Substitutions in a minibinder against a DUF7336 domain-containing protein

The target is a DUF7336 domain-containing protein from Micrococcaceae.

Target sequence, which may represent a single domain: MTAVWIVQHDEEEPFNAVLGVFASQDEAEEFADEIKDEYARGVIYSRYEIGYRYNRGPGHASFGPGDH

Starting minibinder sequence: SEEEEILEAMIENLVETLMAVGEILGIEVDEDDVEEFVKDALAELKEREGLDYVDPKDQKQIISSVIFMFLELLKNQ

This is the structural model for those sequences.
Amino acid sequence: MTAVWIVQHDEEEPFNAVLGVFASQDEAEEFADEIKDEYARGVIYSRYEIGYRYNRGPGHASFGPGDH
Amino acid sequence: SEEEEILEAMIENLVETLMAVGEILGIEVDEDDVEEFVKDALAELKEREGLDYVDPKDQKQIISSVIFMFLELLKNQ
């Protein structure tokens, strides 16, 4: 296993932004869809891979429910 | 103070996040070591990158940066 998927909100309050950590995109997407209506600004889920350099290029992506 | 409350909430959330990251990746991590890492990472991001955990505009980048810094640490094990 070399990556995780993290679901988070973008509200200014509360400050506990990370809502869940998952082993797969499907789990994160399902969770994000389940809770999106609880947050006025919605939620996003993002892939974090071991060895990926933060801010080194366009390889990091974040998705919201319905982005596809 | 409100600033201390924000910091404590962010530390708690990030510690919980990184403990879950370790569990999913199959890497044993100690909660006290993760907490120390989070505190050091937040201080480093504020001092060197000018990222302020009380500023909502910076919080998303802070969270991403702490997670990537932790993953880089794990890669070197």
């Amino acid at each position: 296993m070399t990556a995780v998927w993290i679901v988070q909100h973008d509200e200014e309050e509360p400050f506990n932004a990370v809502l869940g950590v998952f082993a797969s995109q499907d789990e994160a997407e399902e969770f994000a869809d389940e809770i999106k209506d609880e947050y006025a600004r919605g939620v996003i889920y993002s892939r974090y891979e071991i060895g990926y350099r933060y801010n080194r290029g366009p390889g990091h992506a974040s998705f919201g429910p319905g982005d596809h | 103070s409100e600033e201390e409350e924000i910091l404590e909430a962010m530390i708690e959330n990030l510690v919980e996040t990184l403990m879950a990251v370790g569990e999913i990746l199959g890497i044993e991590v100690d909660e006290d070591d993760v907490e120390e890492f989070v505190k050091d990472a937040l201080a480093e991001l504020k001092e060197r990158e000018g990222l302020d955990y009380v500023d909502p505009k910076d919080q998303k980048q802070i969270i991403s940066s702490v997670i990537f810094m932790f993953l880089e640490l794990l890669k070197n094990q």

All structures and binding changes described here come from computational prediction rather than measurement.

1. The substitution A9M, in helix 1 of the binder, leaves predicted binding about the same. The alanine only grazes target N16, and the methionine does no more despite its greater length. The added hydrophobic surface apparently finds nothing to cover, and the starting sequence remains the best design so far.

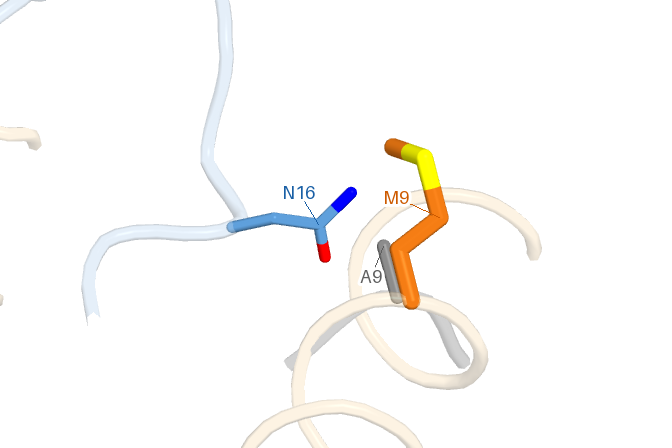
Binder substitution A9M is shown beside target N16, with the old side chain in gray, the new one in orange and the target in blue. Each close-up shows one of several predicted models, with close polar atoms joined by dashes; only those that persist from model to model count as bonds in the text.

2. With Q61F/L71M, both in helix 3, predicted binding is essentially unchanged. Binder Q61 lies against target Y54 and hydrogen bonds to it, whereas F61 has no persistent partner. Binder M71 keeps the leucine's contacts with target Y48 and I50, reaches E49, and forms a main-chain hydrogen bond with G51. Elsewhere, binder N13 loses its hydrogen bond to the backbone of target A17, and binder F68 separates from target Y54. Gains and losses may cancel, and neither substitution is kept.

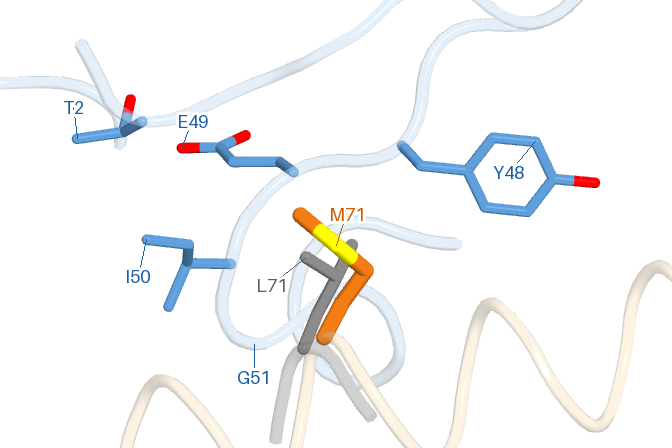
Binder substitution L71M is shown with target T2, Y48, E49, I50 and G51.

3. Q61I is predicted to strengthen binding. The isoleucine gives up the glutamine's interactions with target Y54 and forms no lasting contact of its own. The gains lie elsewhere: binder M10 meets target F15, binder Q59 hydrogen bonds to the F15 backbone, and binder P56 moves from target E12 to E13. Binder L25, meanwhile, loses touch with target T2 and A3. Since F61 also abandoned Y54 in variant 2, with no net benefit, the local contacts do not explain the result, and the effect may be indirect. Q61I is carried forward in the new best design so far.

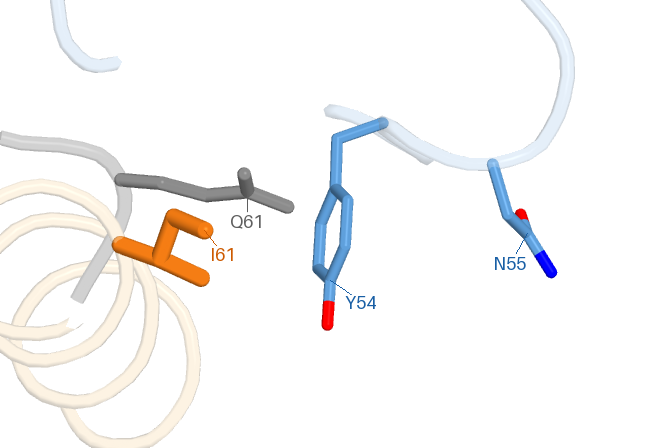
Binder substitution Q61I is shown near target Y54 and N55.

4. Predicted binding is weaker with S64P, in helix 3. The serine hydrogen bonds to target Y48, while the proline merely rests against it. Binder M10 also leaves target F15, and binder K60 approaches the similarly charged target R41. Proline lacks both a hydroxyl and the backbone amide hydrogen that helps hold a helix together, so local distortion may matter as much as the lost bond. The serine stays.

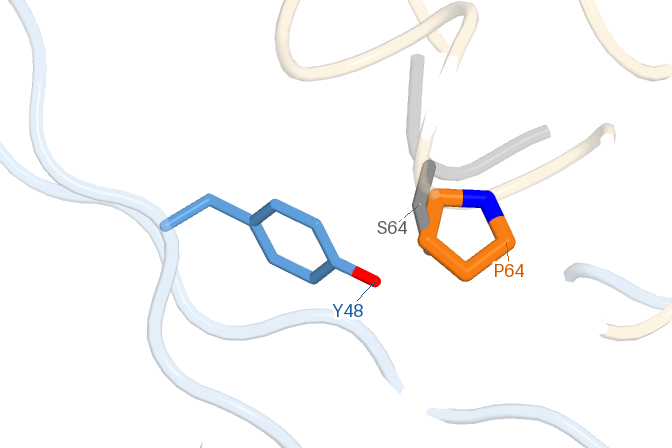
Binder substitution S64P is shown next to target Y48.

5. N13W, in helix 1, is expected to reduce affinity sharply. The asparagine fits against target N16 and V18 and hydrogen bonds to the backbone of A17 and V18. The tryptophan instead touches target F15 and N16 and makes neither bond. A small amide can both donate and accept hydrogen bonds along an exposed stretch of main chain, and the bulky indole probably cannot reproduce that arrangement. The variant is set aside.

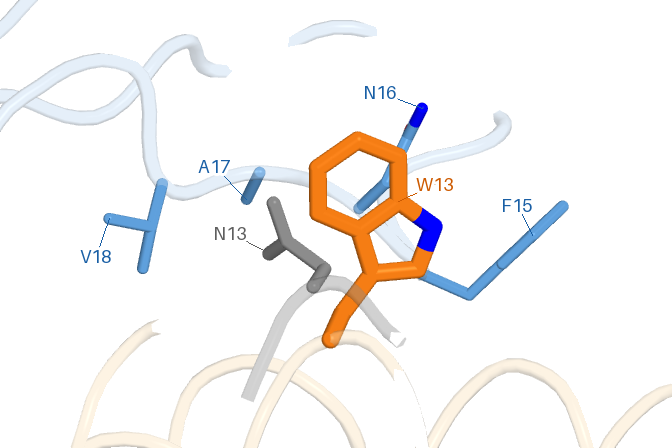
Binder substitution N13W is shown with target F15, N16, A17 and V18.

6. L42I makes no appreciable difference to predicted binding. The position lies in helix 2, where neither leucine nor isoleucine maintains contact with the target. An exchange between similar hydrophobic residues away from the interface appears to be tolerated, and the best design so far is unchanged.

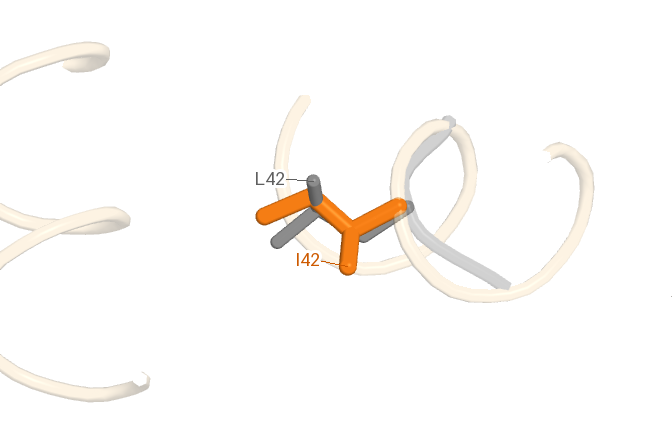
Binder substitution L42I is shown with no target residue near enough to be drawn.

7. Predicted binding holds roughly level with Q59R, in helix 3. The glutamine lies against target P14 and F15 and hydrogen bonds to the F15 backbone. The arginine still touches F15 but bonds to the backbone of target E11 and E12, in an acidic loop that should suit a positive side chain. Nearby, binder K60 trades target P14 for I44, and binder I63 loses target F15. One set of contacts seems to replace another of similar value, and this variant is not adopted.

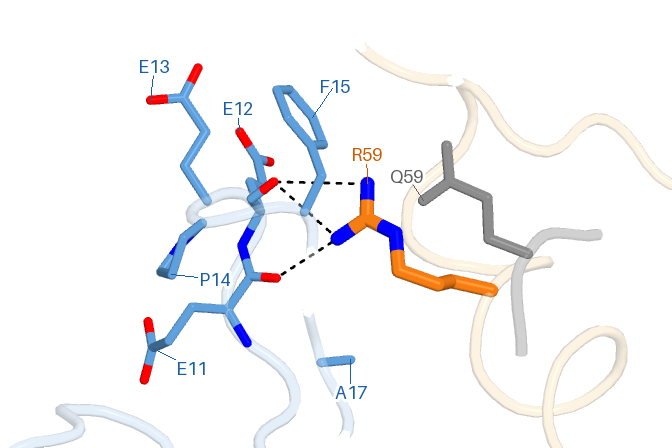
Binder substitution Q59R is shown with target E11, E12, E13, P14, F15 and A17.

8. The pair T17A/F68S is predicted to weaken binding. In helix 1, binder A17 still contacts target V18, as the threonine does. In helix 3, binder F68 sits among target Y48, Y52 and Y54, which the serine hardly reaches. Binder I6 and M10 also lose contact with target F15. Removing an aromatic ring from a group of tyrosines is a plausible cause, although the variant does not separate the two substitutions. Both are discarded.

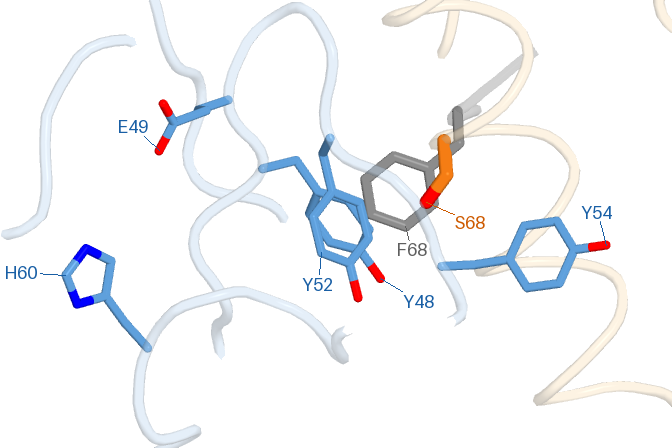
Binder substitution F68S is shown with target Y48, E49, Y52, Y54 and H60.

9. Q59R/S65E, both in helix 3, leaves expected affinity much as it was. Binder R59 hydrogen bonds to the backbone of target E12 and stays against F15. Binder S65 has no regular partner in the best design so far, whereas E65 forms a salt bridge with target R53 and a hydrogen bond with Y54. These polar interactions may only repay the cost of taking charged groups out of water, or be offset by lost contacts such as that of binder M10 with target F15. The pair is not kept.

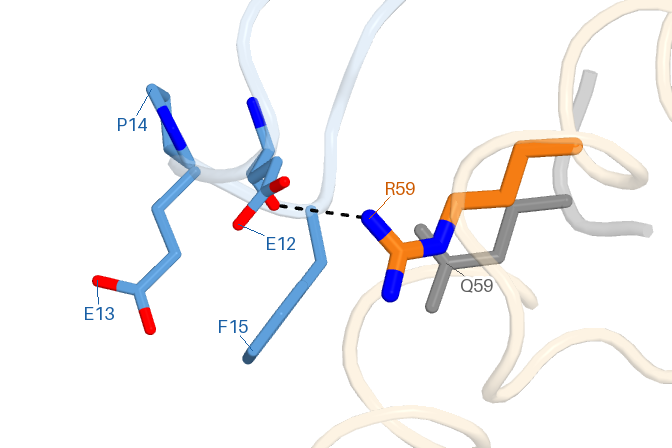
Binder substitution Q59R is shown beside target E12, E13, P14 and F15.

10. For L42I/S65E, predicted binding is about the same. Binder position 42 remains out of contact with the target, while E65 again pairs with target R53. The charges are complementary, but the pairing brings no evident advantage in this combination, and the best design so far stands.

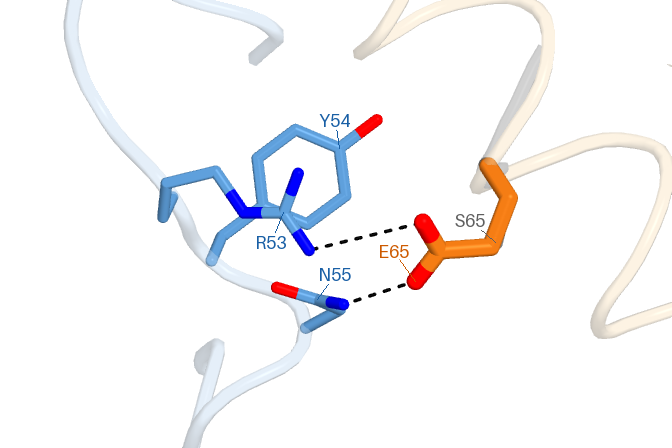
Binder substitution S65E is shown with target R53, Y54 and N55.

11. With L71R, in helix 3, predicted binding is far weaker. The leucine nestles against target Y48 and I50. The arginine loses Y48, lies along target E49 and I50, and hydrogen bonds to the E49 backbone. The binder as a whole shifts, and its L25 comes away from target M1 and V4. Given that methionine is tolerated here in variant 2, the site seems to accept a flexible nonpolar chain much more readily than a long charged one. Leucine is retained.

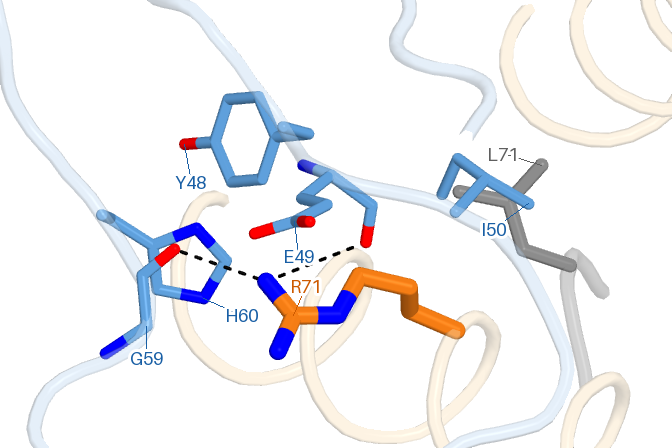
Binder substitution L71R is shown with target Y48, E49, I50, G59 and H60.

12. S65E alone has little effect on predicted binding. The glutamate forms the salt bridge to target R53 that serine cannot, while binder S64 loses its hydrogen bond to target Y48 and binder L71 loses contact with target I50. Together with variants 9 and 10, this suggests that the salt bridge forms readily but adds little overall. The substitution is not adopted.

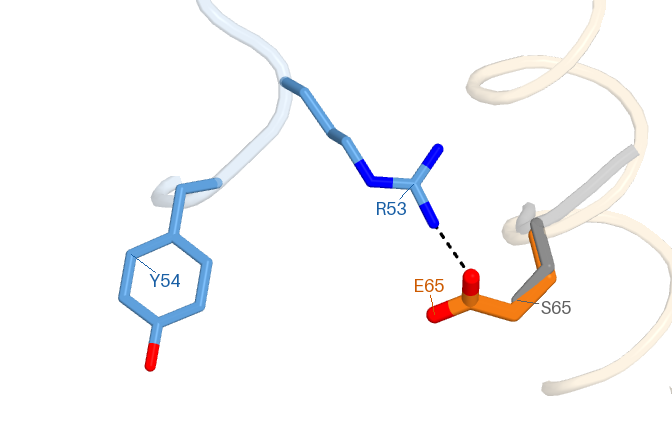
Binder substitution S65E is shown next to target R53 and Y54.

13. I67K, in helix 3, is expected to reduce affinity. The isoleucine makes nonpolar contact with target I6 and Y48, both in strands. The lysine stays against Y48 and hydrogen bonds to it and to target Q8, but no longer touches I6, and the bond from binder S64 to Y48 disappears. The new hydrogen bonds probably fail to compensate for placing a charge on a largely hydrophobic surface. Isoleucine remains in place.

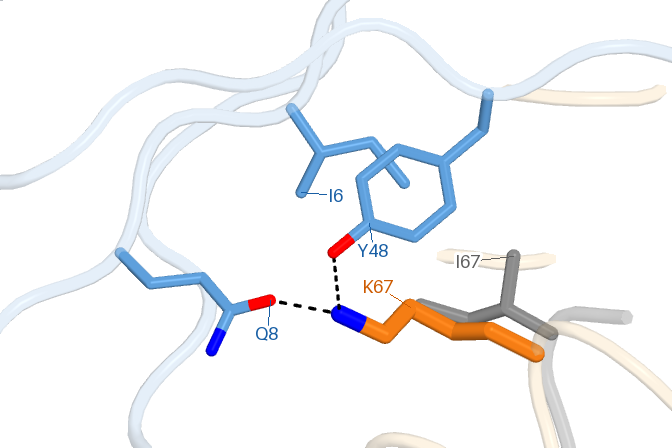
Binder substitution I67K is shown with target I6, Q8 and Y48.

14. M10A/Q59R is expected to enhance affinity. In helix 1, shortening binder M10 removes its contact with target F15. In helix 3, R59 exchanges the glutamine's interactions with target P14 and F15 for a hydrogen bond to the backbone of target E12. The binder settles into a different position, bringing its T17 against target V21 and its L25 against target T2, although its E2 now lies near the like charge of target E13. Q59R alone is neutral in variant 7, so M10A appears necessary, either by itself or in concert with the arginine; the smaller residue may leave room for the repositioning. Both substitutions join Q61I in the best design so far.

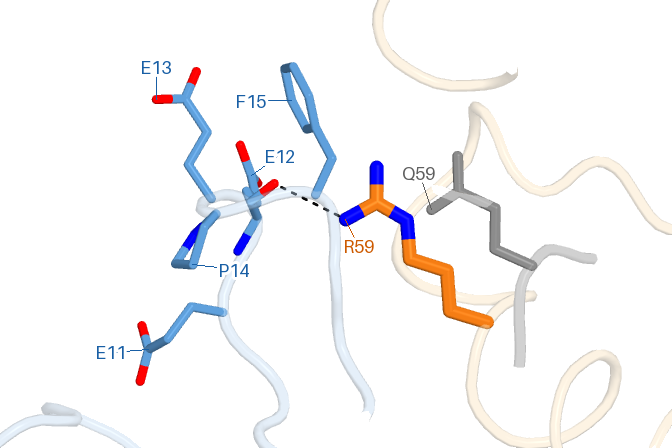
Binder substitution Q59R is shown with target E11, E12, E13, P14 and F15.

15. I6P, in helix 1 of the binder, is predicted to weaken binding. Both side chains touch target F15, and the variant even adds contact between binder Y53 and F15 and a hydrogen bond from binder R59 to the backbone of target E11. The contacts therefore do not account for the decline. Proline may disturb the early turns of the helix, and the isoleucine is kept.

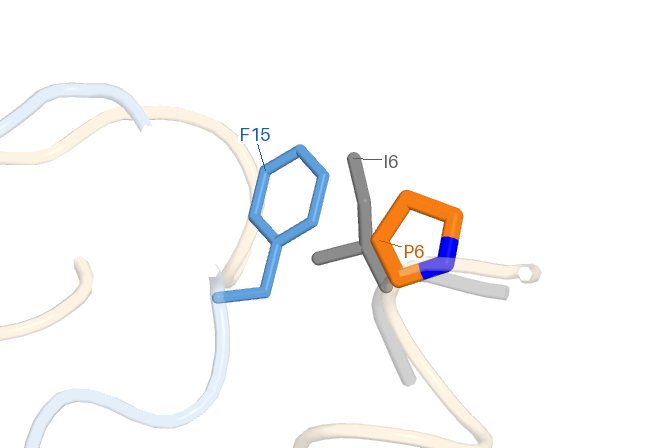
Binder substitution I6P is shown beside target F15.

16. Predicted binding is much weaker with N13Q. The glutamine preserves the contact with target N16 and the hydrogen bond to the V18 backbone, but loses the bond to target A17 and the close fit against V18. Binder A9 also parts from target F15. The A17 bond is lost without net penalty in variant 2, so it is unlikely to be the whole explanation. Taken with N13W, the result suggests a site matched to the size of asparagine, where even an extra methylene misplaces the amide. N13 is retained.

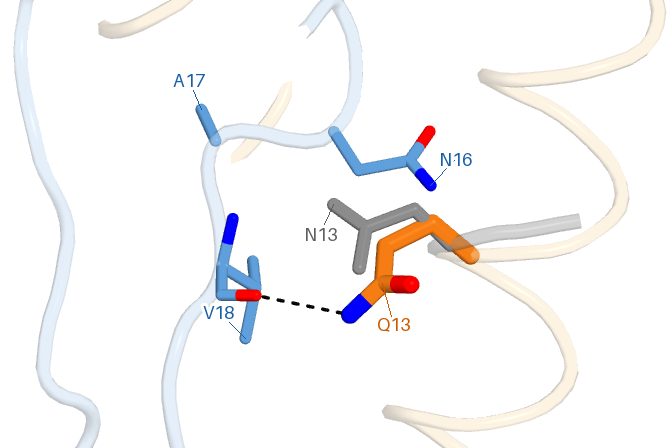
Binder substitution N13Q is shown with target N16, A17 and V18.

17. V66A/F68Y, both in helix 3, produces no clear change in predicted binding. Binder position 66 does not engage the target as either valine or alanine. Binder F68 touches target Y48 and Y52, and the tyrosine keeps only Y48. The contrast with variant 8 is consistent with a need for a large ring against Y48, though both variants carry a second substitution. The pair is not carried forward.

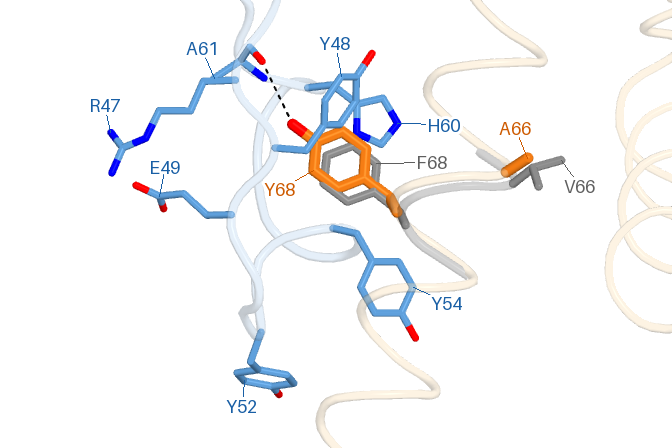
Binder substitutions V66A/F68Y are shown with target residues including Y48, Y52, Y54 and H60.

18. K75L, near the end of helix 3, is predicted to weaken binding. The lysine extends across target I50 and G51, whereas the leucine reaches only I50, and binder L25 loses contact with target A3. The lysine forms no salt bridge, so its advantage may lie in its length and flexibility. The substitution is rejected.

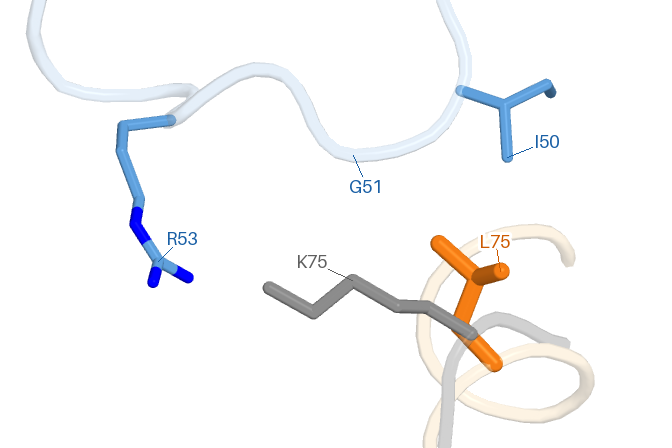
Binder substitution K75L is shown with target I50, G51 and R53.

The best design overall is variant 14, which carries M10A/Q59R/Q61I. Its predicted binding is far stronger than that of the starting design, and its interface is modelled with confidence.

Final sequence: SEEEEILEAAIENLVETLMAVGEILGIEVDEDDVEEFVKDALAELKEREGLDYVDPKDRKIIISSVIFMFLELLKNQ

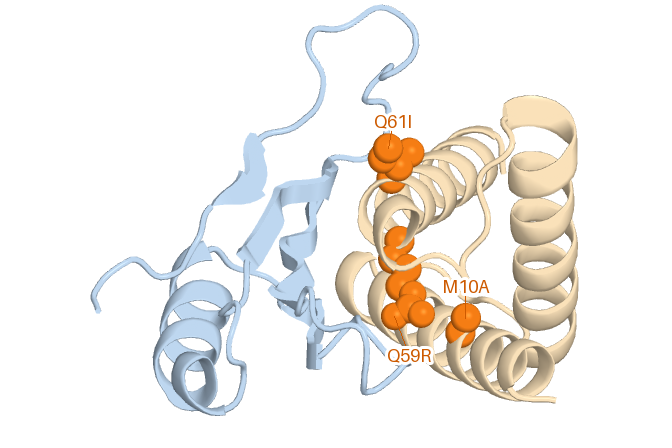
The final complex is shown with the target in pale blue, the binder in pale orange and the side chains that differ from the start as orange spheres.

The predictions favor a binder that engages this target through helices 1 and 3, combining nonpolar packing with hydrogen bonds to the target backbone. In helix 1, they call for asparagine at position 13, bonded to the main chain of target A17 and V18. On one side of it, binder I6 and A9 meet target F15. On the other, binder T17, A20, V21, I24 and L25 cover target M1 to V4, V18 and V21 to A23, although most of these binder positions are never varied. In helix 3, the predictions favor nonpolar side chains at 67 and 71 against target I6, Y48 and I50, probably an aromatic ring at 68, and lysine over leucine at 75.

The predicted gains come from isoleucine at binder position 61 and from alanine at 10 together with arginine at 59. Of these, only the arginine steadily contacts the target, reaching the acidic loop where binder K60 also forms a salt bridge with target D10, so the way the binder sits may matter as much as any added contact. A salt bridge from binder position 65 to target R53 offers no predicted benefit. The changes to avoid in the binder are a larger residue at 13, positive charge at 67 or 71, proline at the helical positions 6 and 64, and probably a small polar residue at 68.